The target was a peptidase of family M41 from Pseudonocardiaceae.

Target sequence: MASREIHPHRLAVAVHELGHWVVAKDASIRVLKVRLSGSGAGTNGLCRVRWPNDDDGALDHAYLLFWLAGCEAQRLHSEKTGTKLDTSGWSADLAKFKKVRRQHAPSRKWSESSLRADARRLVRAHWSEISRLAPRLAERGHL

Starting minibinder sequence: MSELTPLERRALAIVRALGGLAALAADFEPEPSELTPEARAALGSRDEDDLDVAIYIVRRRLRR

All structures and changes in binding described here were computed, and none was checked by experiment.

## Mutant 1: Glu48Asp

The edit Glu48Asp shortened a residue in binder helix 4 that made a salt bridge and a backbone hydrogen bond to target Arg48. Predicted affinity held steady, and the starting sequence remained the working design. Aspartate kept the salt bridge, suggesting that either length of acid could reach.

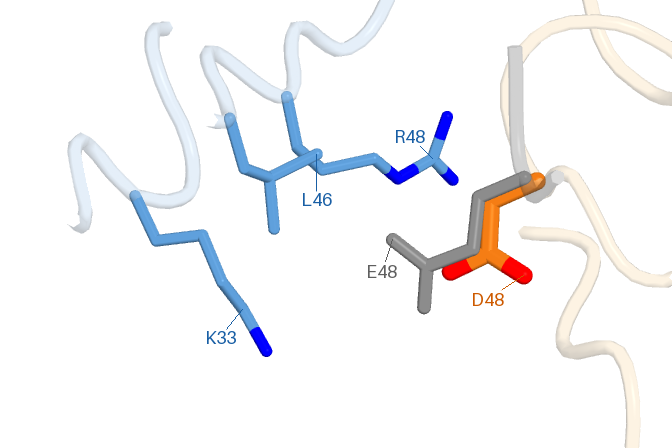
Glu48Asp near target Lys33, Leu46 and Arg48, with the old side chain gray, the new one orange and target residues blue. The close-ups each come from a single predicted structure, whose polar contacts are dashed; only those that persist from model to model count as bonds in the text.

## Mutant 2: Arg63Lys

Arg63Lys altered a loop residue near the binder's C-terminus that contacted target Asp55, hydrogen-bonded to the Asp54 backbone and paired with Asp60. The swap was predicted to be harmless but was not kept. Lysine retained all but the Asp60 salt bridge, which therefore seemed dispensable.

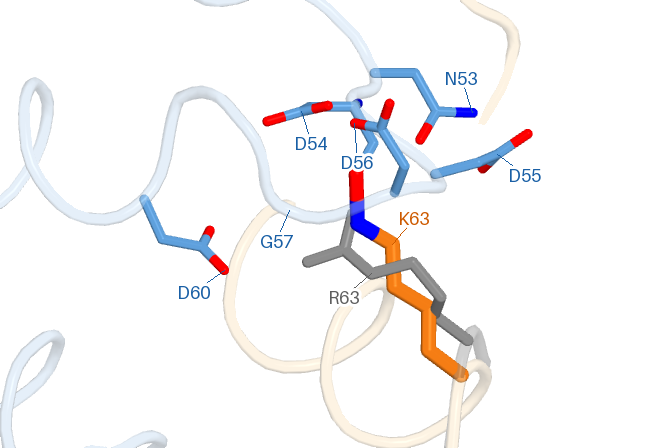
Arg63Lys beside target Asp54, Asp55 and Asp60.

## Mutant 3: Leu7Asp

Leu7Asp put an acid in binder helix 1, where leucine had rested against target Lys99. Predicted affinity rose, and this became the working design. Asp7 formed a salt bridge with target Arg102 and a hydrogen bond with Gln103, while binder Arg60 traded its Asp60 pairing for contact with Gln103. A carboxylate probably suited this basic, polar patch better than a hydrocarbon.

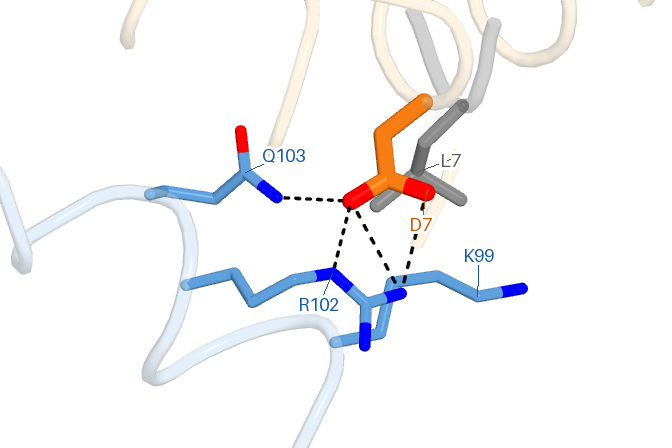
Leu7Asp with target Lys99, Arg102 and Gln103.

## Mutant 4: Tyr56Ile

Tyr56Ile replaced a helix 4 tyrosine that lay against target Tyr63 and Val100 and hydrogen-bonded to Asp60 and His104. The mutant scored far below the working design and was dropped. It could not be placed reliably on the target. Isoleucine lacks both ring and hydroxyl, so hydrophobicity alone was apparently insufficient.

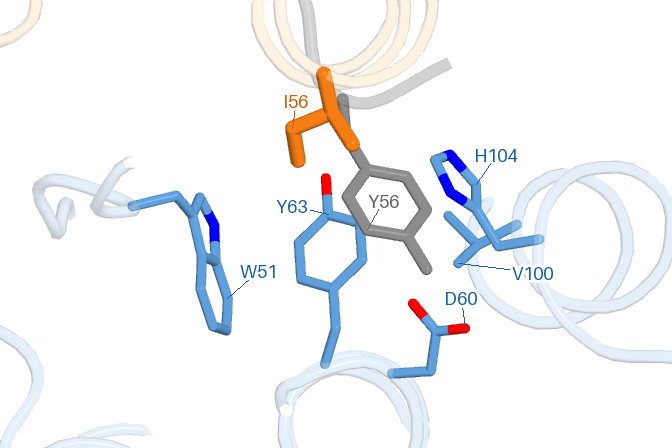
Tyr56Ile among target Asp60, Tyr63, Val100 and His104.

## Mutant 5: Phe28Trp

Phe28Trp enlarged a binder loop residue that only grazed target Arg50. Predicted affinity was essentially unchanged, so phenylalanine stayed. Trp28 hydrogen-bonded to Arg50 through its backbone, and the larger ring seemed to find nothing to grip.

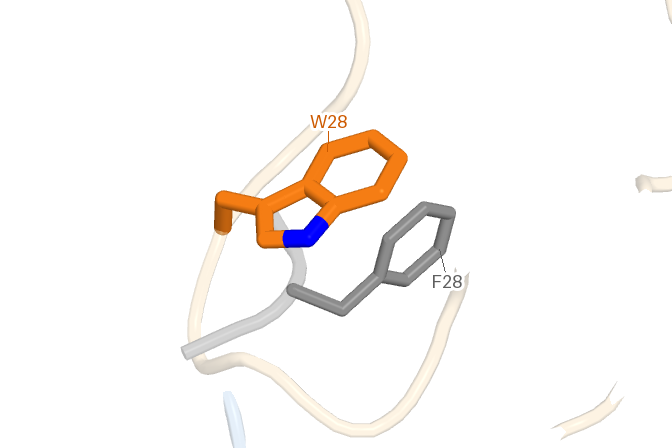
Phe28Trp, with no target residue near enough to draw.

## Mutant 6: Asp49Tyr

Asp49Tyr changed a helix 4 acid that paired with target Arg48 and touched Trp67 and Lys96. It scored level with the working design and was set aside. Tyrosine contacted target Trp67 and Cys47 and hydrogen-bonded to the Cys47 backbone, perhaps just offsetting the lost salt bridge.

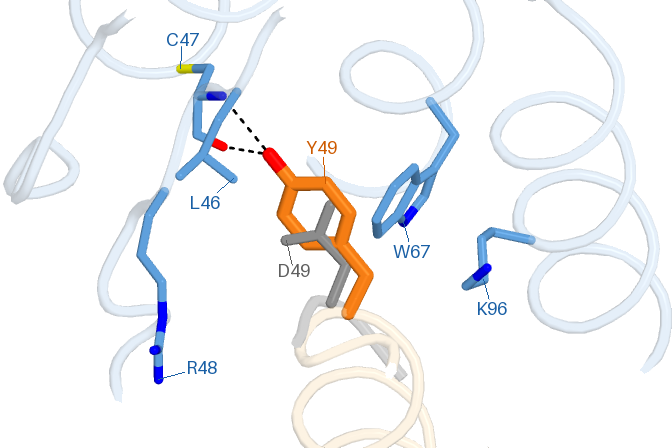
Asp49Tyr near target Cys47, Arg48, Trp67 and Lys96.

## Mutant 7: Asp49Arg

Asp49Arg reversed the charge of the same aspartate, which sat against target Arg48, Trp67 and Lys96. The edit was predicted to be helpful and was carried forward. Arginine lay along target Leu46, Trp67 and Lys96 and formed a salt bridge with Asp93. The binder's loop backbone also gained hydrogen bonds to target Arg48 and Arg50. Pairing with Asp93 and packing the long side chain likely outweighed repulsion from Lys96.

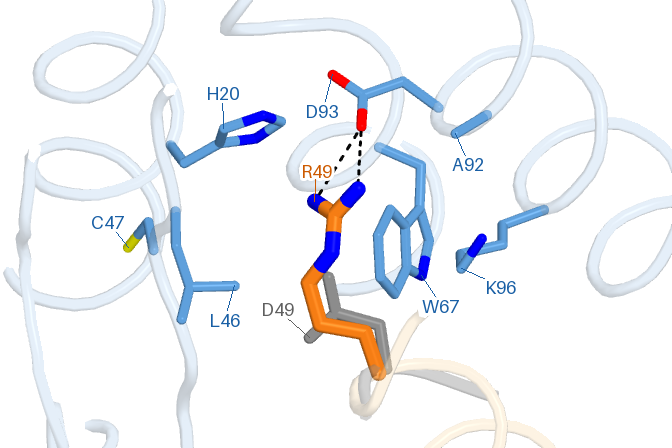
Asp49Arg among target Leu46, Trp67, Asp93 and Lys96.

## Mutant 8: Glu8Tyr

Glu8Tyr placed a ring in helix 1, where glutamate had only brushed target Gln103. Predicted affinity hardly moved, and the edit was left out. Tyrosine made no lasting contact with the target, consistent with a position at the margin of the interface.

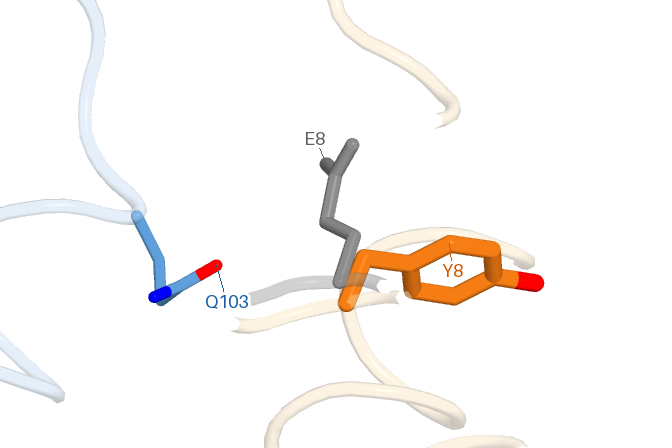
Glu8Tyr beside target Gln103.

## Mutant 9: Pro30Ala

Pro30Ala replaced a loop proline whose backbone hydrogen-bonded to target Arg48. Predicted affinity fell sharply, so proline was retained. The Ala30 backbone bonded to target Arg50 instead, while binder Ala25 lost its bond to Arg50 and binder Glu29 its salt bridge to target Arg30. Proline's rigidity may have held the loop in register.

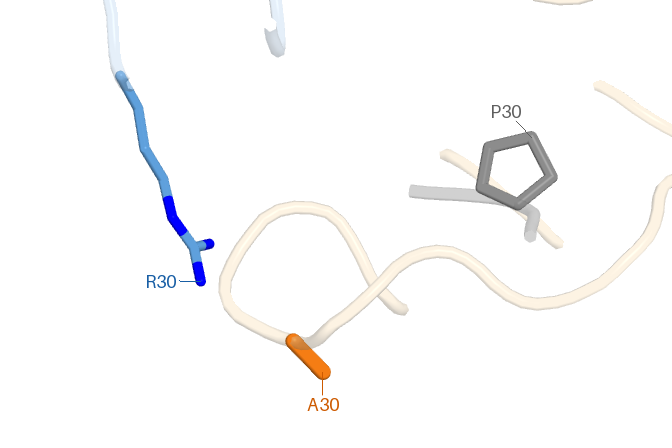
Pro30Ala near target Arg30, with the old binder overlaid on the new pose.

## Mutant 10: Glu48Pro

Glu48Pro removed a helix 4 acid that by now paired with target Lys33 and Arg48 and touched Leu46. This was predicted to be harmless, though it was not adopted. Proline still contacted Leu46 and Arg48, and binder Glu31 picked up a salt bridge to Arg48, possibly compensating. Proline is also often tolerated at the start of a helix.

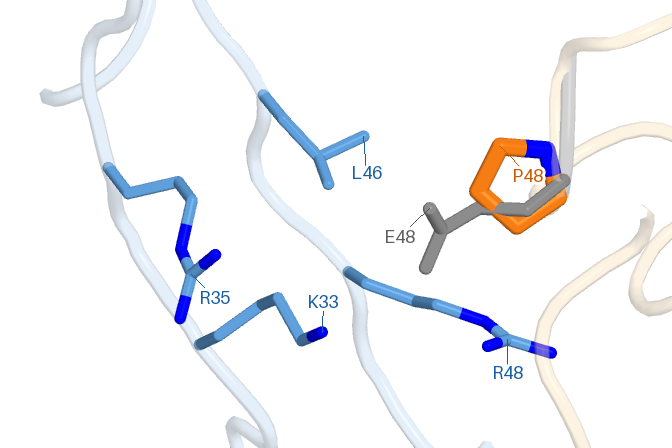
Glu48Pro with target Lys33, Arg35, Leu46 and Arg48.

## Mutant 11: Val53Trp

Val53Trp added bulk to helix 4, where valine nestled against target Trp67 and Lys96. Scoring far below the working design, the mutant was discarded. Tryptophan touched target Val100 instead, and binder Arg49, Asp52 and Ile57 each lost packing. The indole was probably too large to let the helix sit closely.

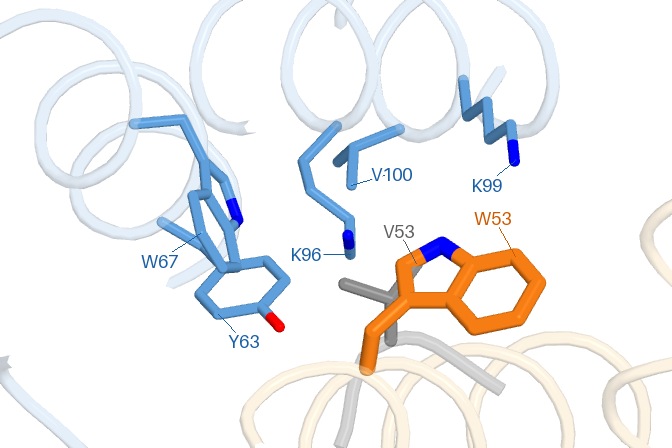
Val53Trp among target Trp67, Lys96, Lys99 and Val100.

## Mutant 12: Tyr56Asn

Tyr56Asn put a small amide in place of the ring that touched target Tyr63 and Val100 and the hydroxyl that bonded to Asp60 and His104. The edit was predicted to be very harmful and was rejected. No dependable model of the complex emerged. Together with isoleucine, this suggested that the site needed tyrosine's combination of reach, flat surface and polar tip.

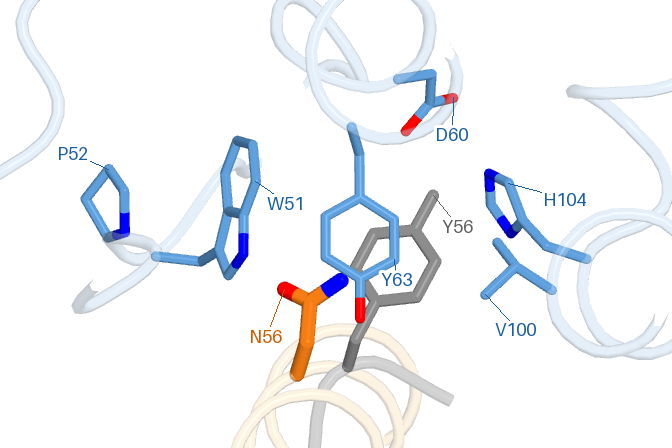
Tyr56Asn near target Asp60, Tyr63, Val100 and His104.

## Mutant 13: Glu29Tyr

Glu29Tyr exchanged a loop acid that paired with target Arg30 and touched Leu32. The mutant scored above the working design and replaced it. Tyrosine lay against target Leu32 and Arg50 and hydrogen-bonded to the Trp51 backbone. Target Arg50 gave up its bonds to the binder's loop backbone and paired with binder Asp27. The ring's packing and these new polar contacts plausibly outweighed the losses.

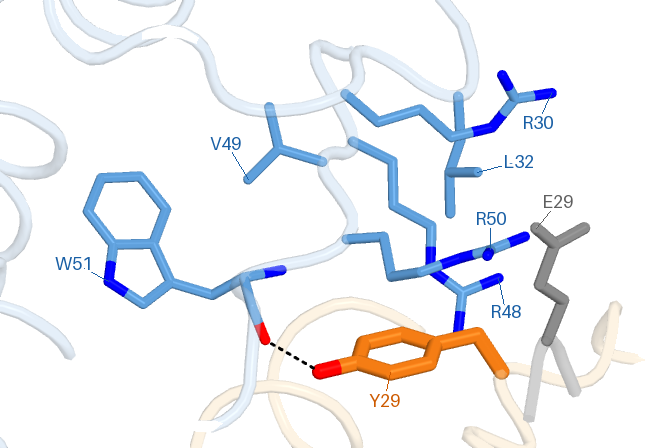
Glu29Tyr with target Arg30, Leu32, Arg50 and Trp51.

## Mutant 14: Arg60Ser

Arg60Ser shortened a helix 4 residue that lay against target Gln103 and His104, hydrogen-bonding to His104 and the Gln103 backbone. There was a large fall in predicted affinity, and arginine stayed. Serine kept no steady hold on the target, presumably because it was too short to span the gap.

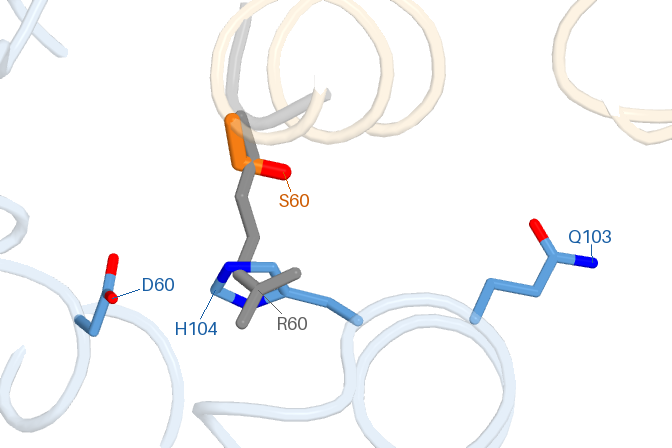
Arg60Ser beside target Asp60, Gln103 and His104.

## Mutant 15: Arg59Glu

Arg59Glu reversed the charge of a helix 4 residue that hydrogen-bonded to the backbone of target Trp51 and touched Asn53. It scored far below the working design and was not kept. Its position on the target was too uncertain to assign contacts. Glutamate cannot donate a hydrogen bond to a backbone carbonyl, and the target's nearby acidic loop may have repelled it.

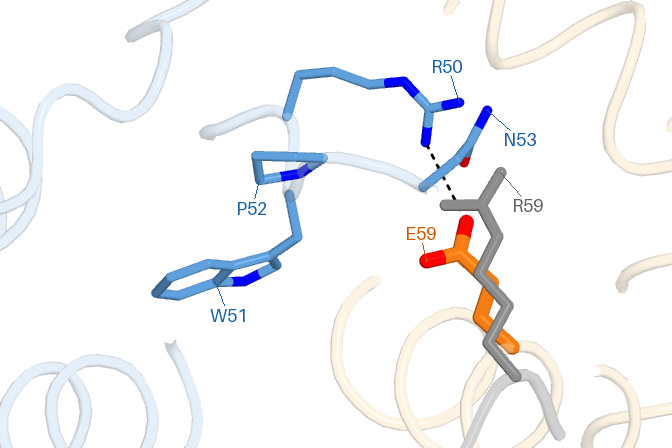
Arg59Glu near target Arg50, Trp51, Pro52 and Asn53.

## Mutant 16: Arg59Gln

Arg59Gln substituted a neutral amide for the same arginine next to target Trp51 and Asn53. Predicted affinity fell, though less than with glutamate, and the working design stood. Glutamine still touched Asn53, but neither it nor binder Tyr29 bonded to the Trp51 backbone. It probably avoided repulsion while lacking arginine's reach and charge.

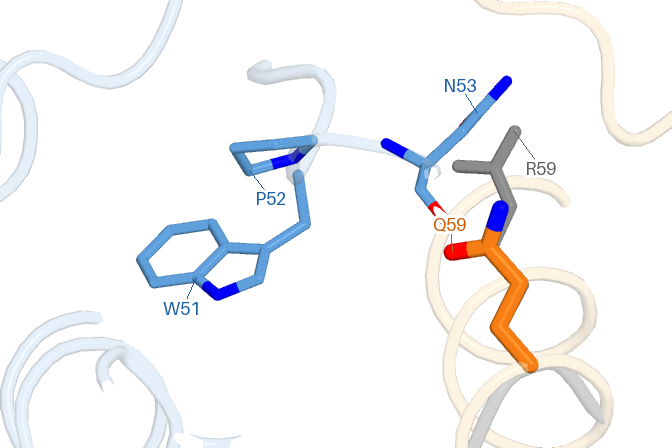
Arg59Gln with target Trp51, Pro52 and Asn53.

## Mutant 17: Arg49Asp

Arg49Asp restored the original helix 4 residue where arginine paired with target Asp93 and touched Leu46, Trp67 and Lys96. The reversal was predicted to be very harmful, so arginine remained. Aspartate engaged only Lys96, binder Glu31 and Glu48 lost salt bridges to target Lys33, and binder Pro30 lost its bond to target Arg48. Arginine thus appeared to support contacts beyond its own.

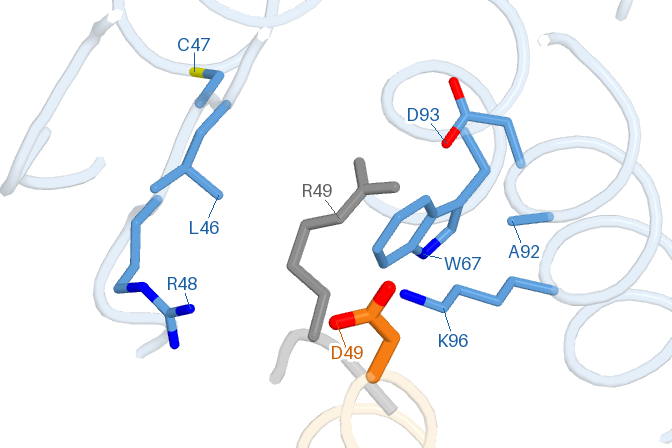
Arg49Asp among target Leu46, Trp67, Asp93 and Lys96.

## The design and its interface

The best design was mutant 13, which combined Leu7Asp, Glu29Tyr and Asp49Arg. Its predicted affinity was far above that of the start, and its interface was modelled with confidence.

Final sequence: MSELTPDERRALAIVRALGGLAALAADFYPEPSELTPEARAALGSRDERDLDVAIYIVRRRLRR

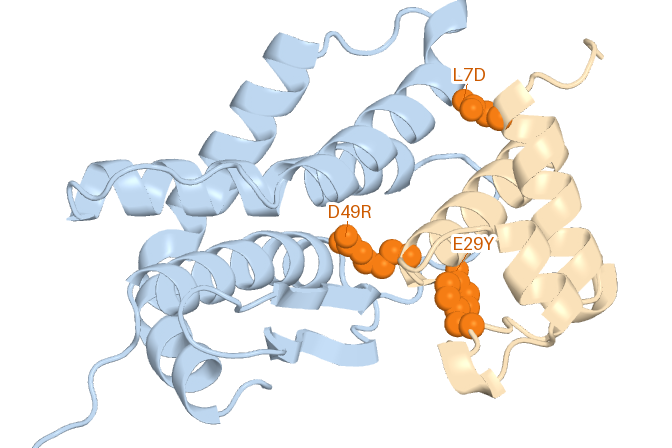
The whole final complex, with the target pale blue, the binder pale orange and side chains that differ from the start as orange spheres.

The predictions favored an interface built on binder helix 4. This called for a compact hydrophobic residue at 53 against target Trp67 and Lys96, and tyrosine at 56 reaching target Asp60 and His104. Long, hydrogen-bond-donating arginines were preferred at 49 for target Asp93, at 59 for the Trp51 backbone, and at 60 for Gln103 and His104. Elsewhere on the binder, the models favored an acid at 7 facing target Arg102, tyrosine at 29 against Leu32 and Arg50, and proline at 30.

Binder positions 8, 28, 48 and 63 tolerated the substitutions tried, without predicted gain. The changes to avoid, by these predictions, were a bulky ring at 53, smaller side chains at 56, 59 or 60, an acid at 49 or 59, and loss of the proline at 30.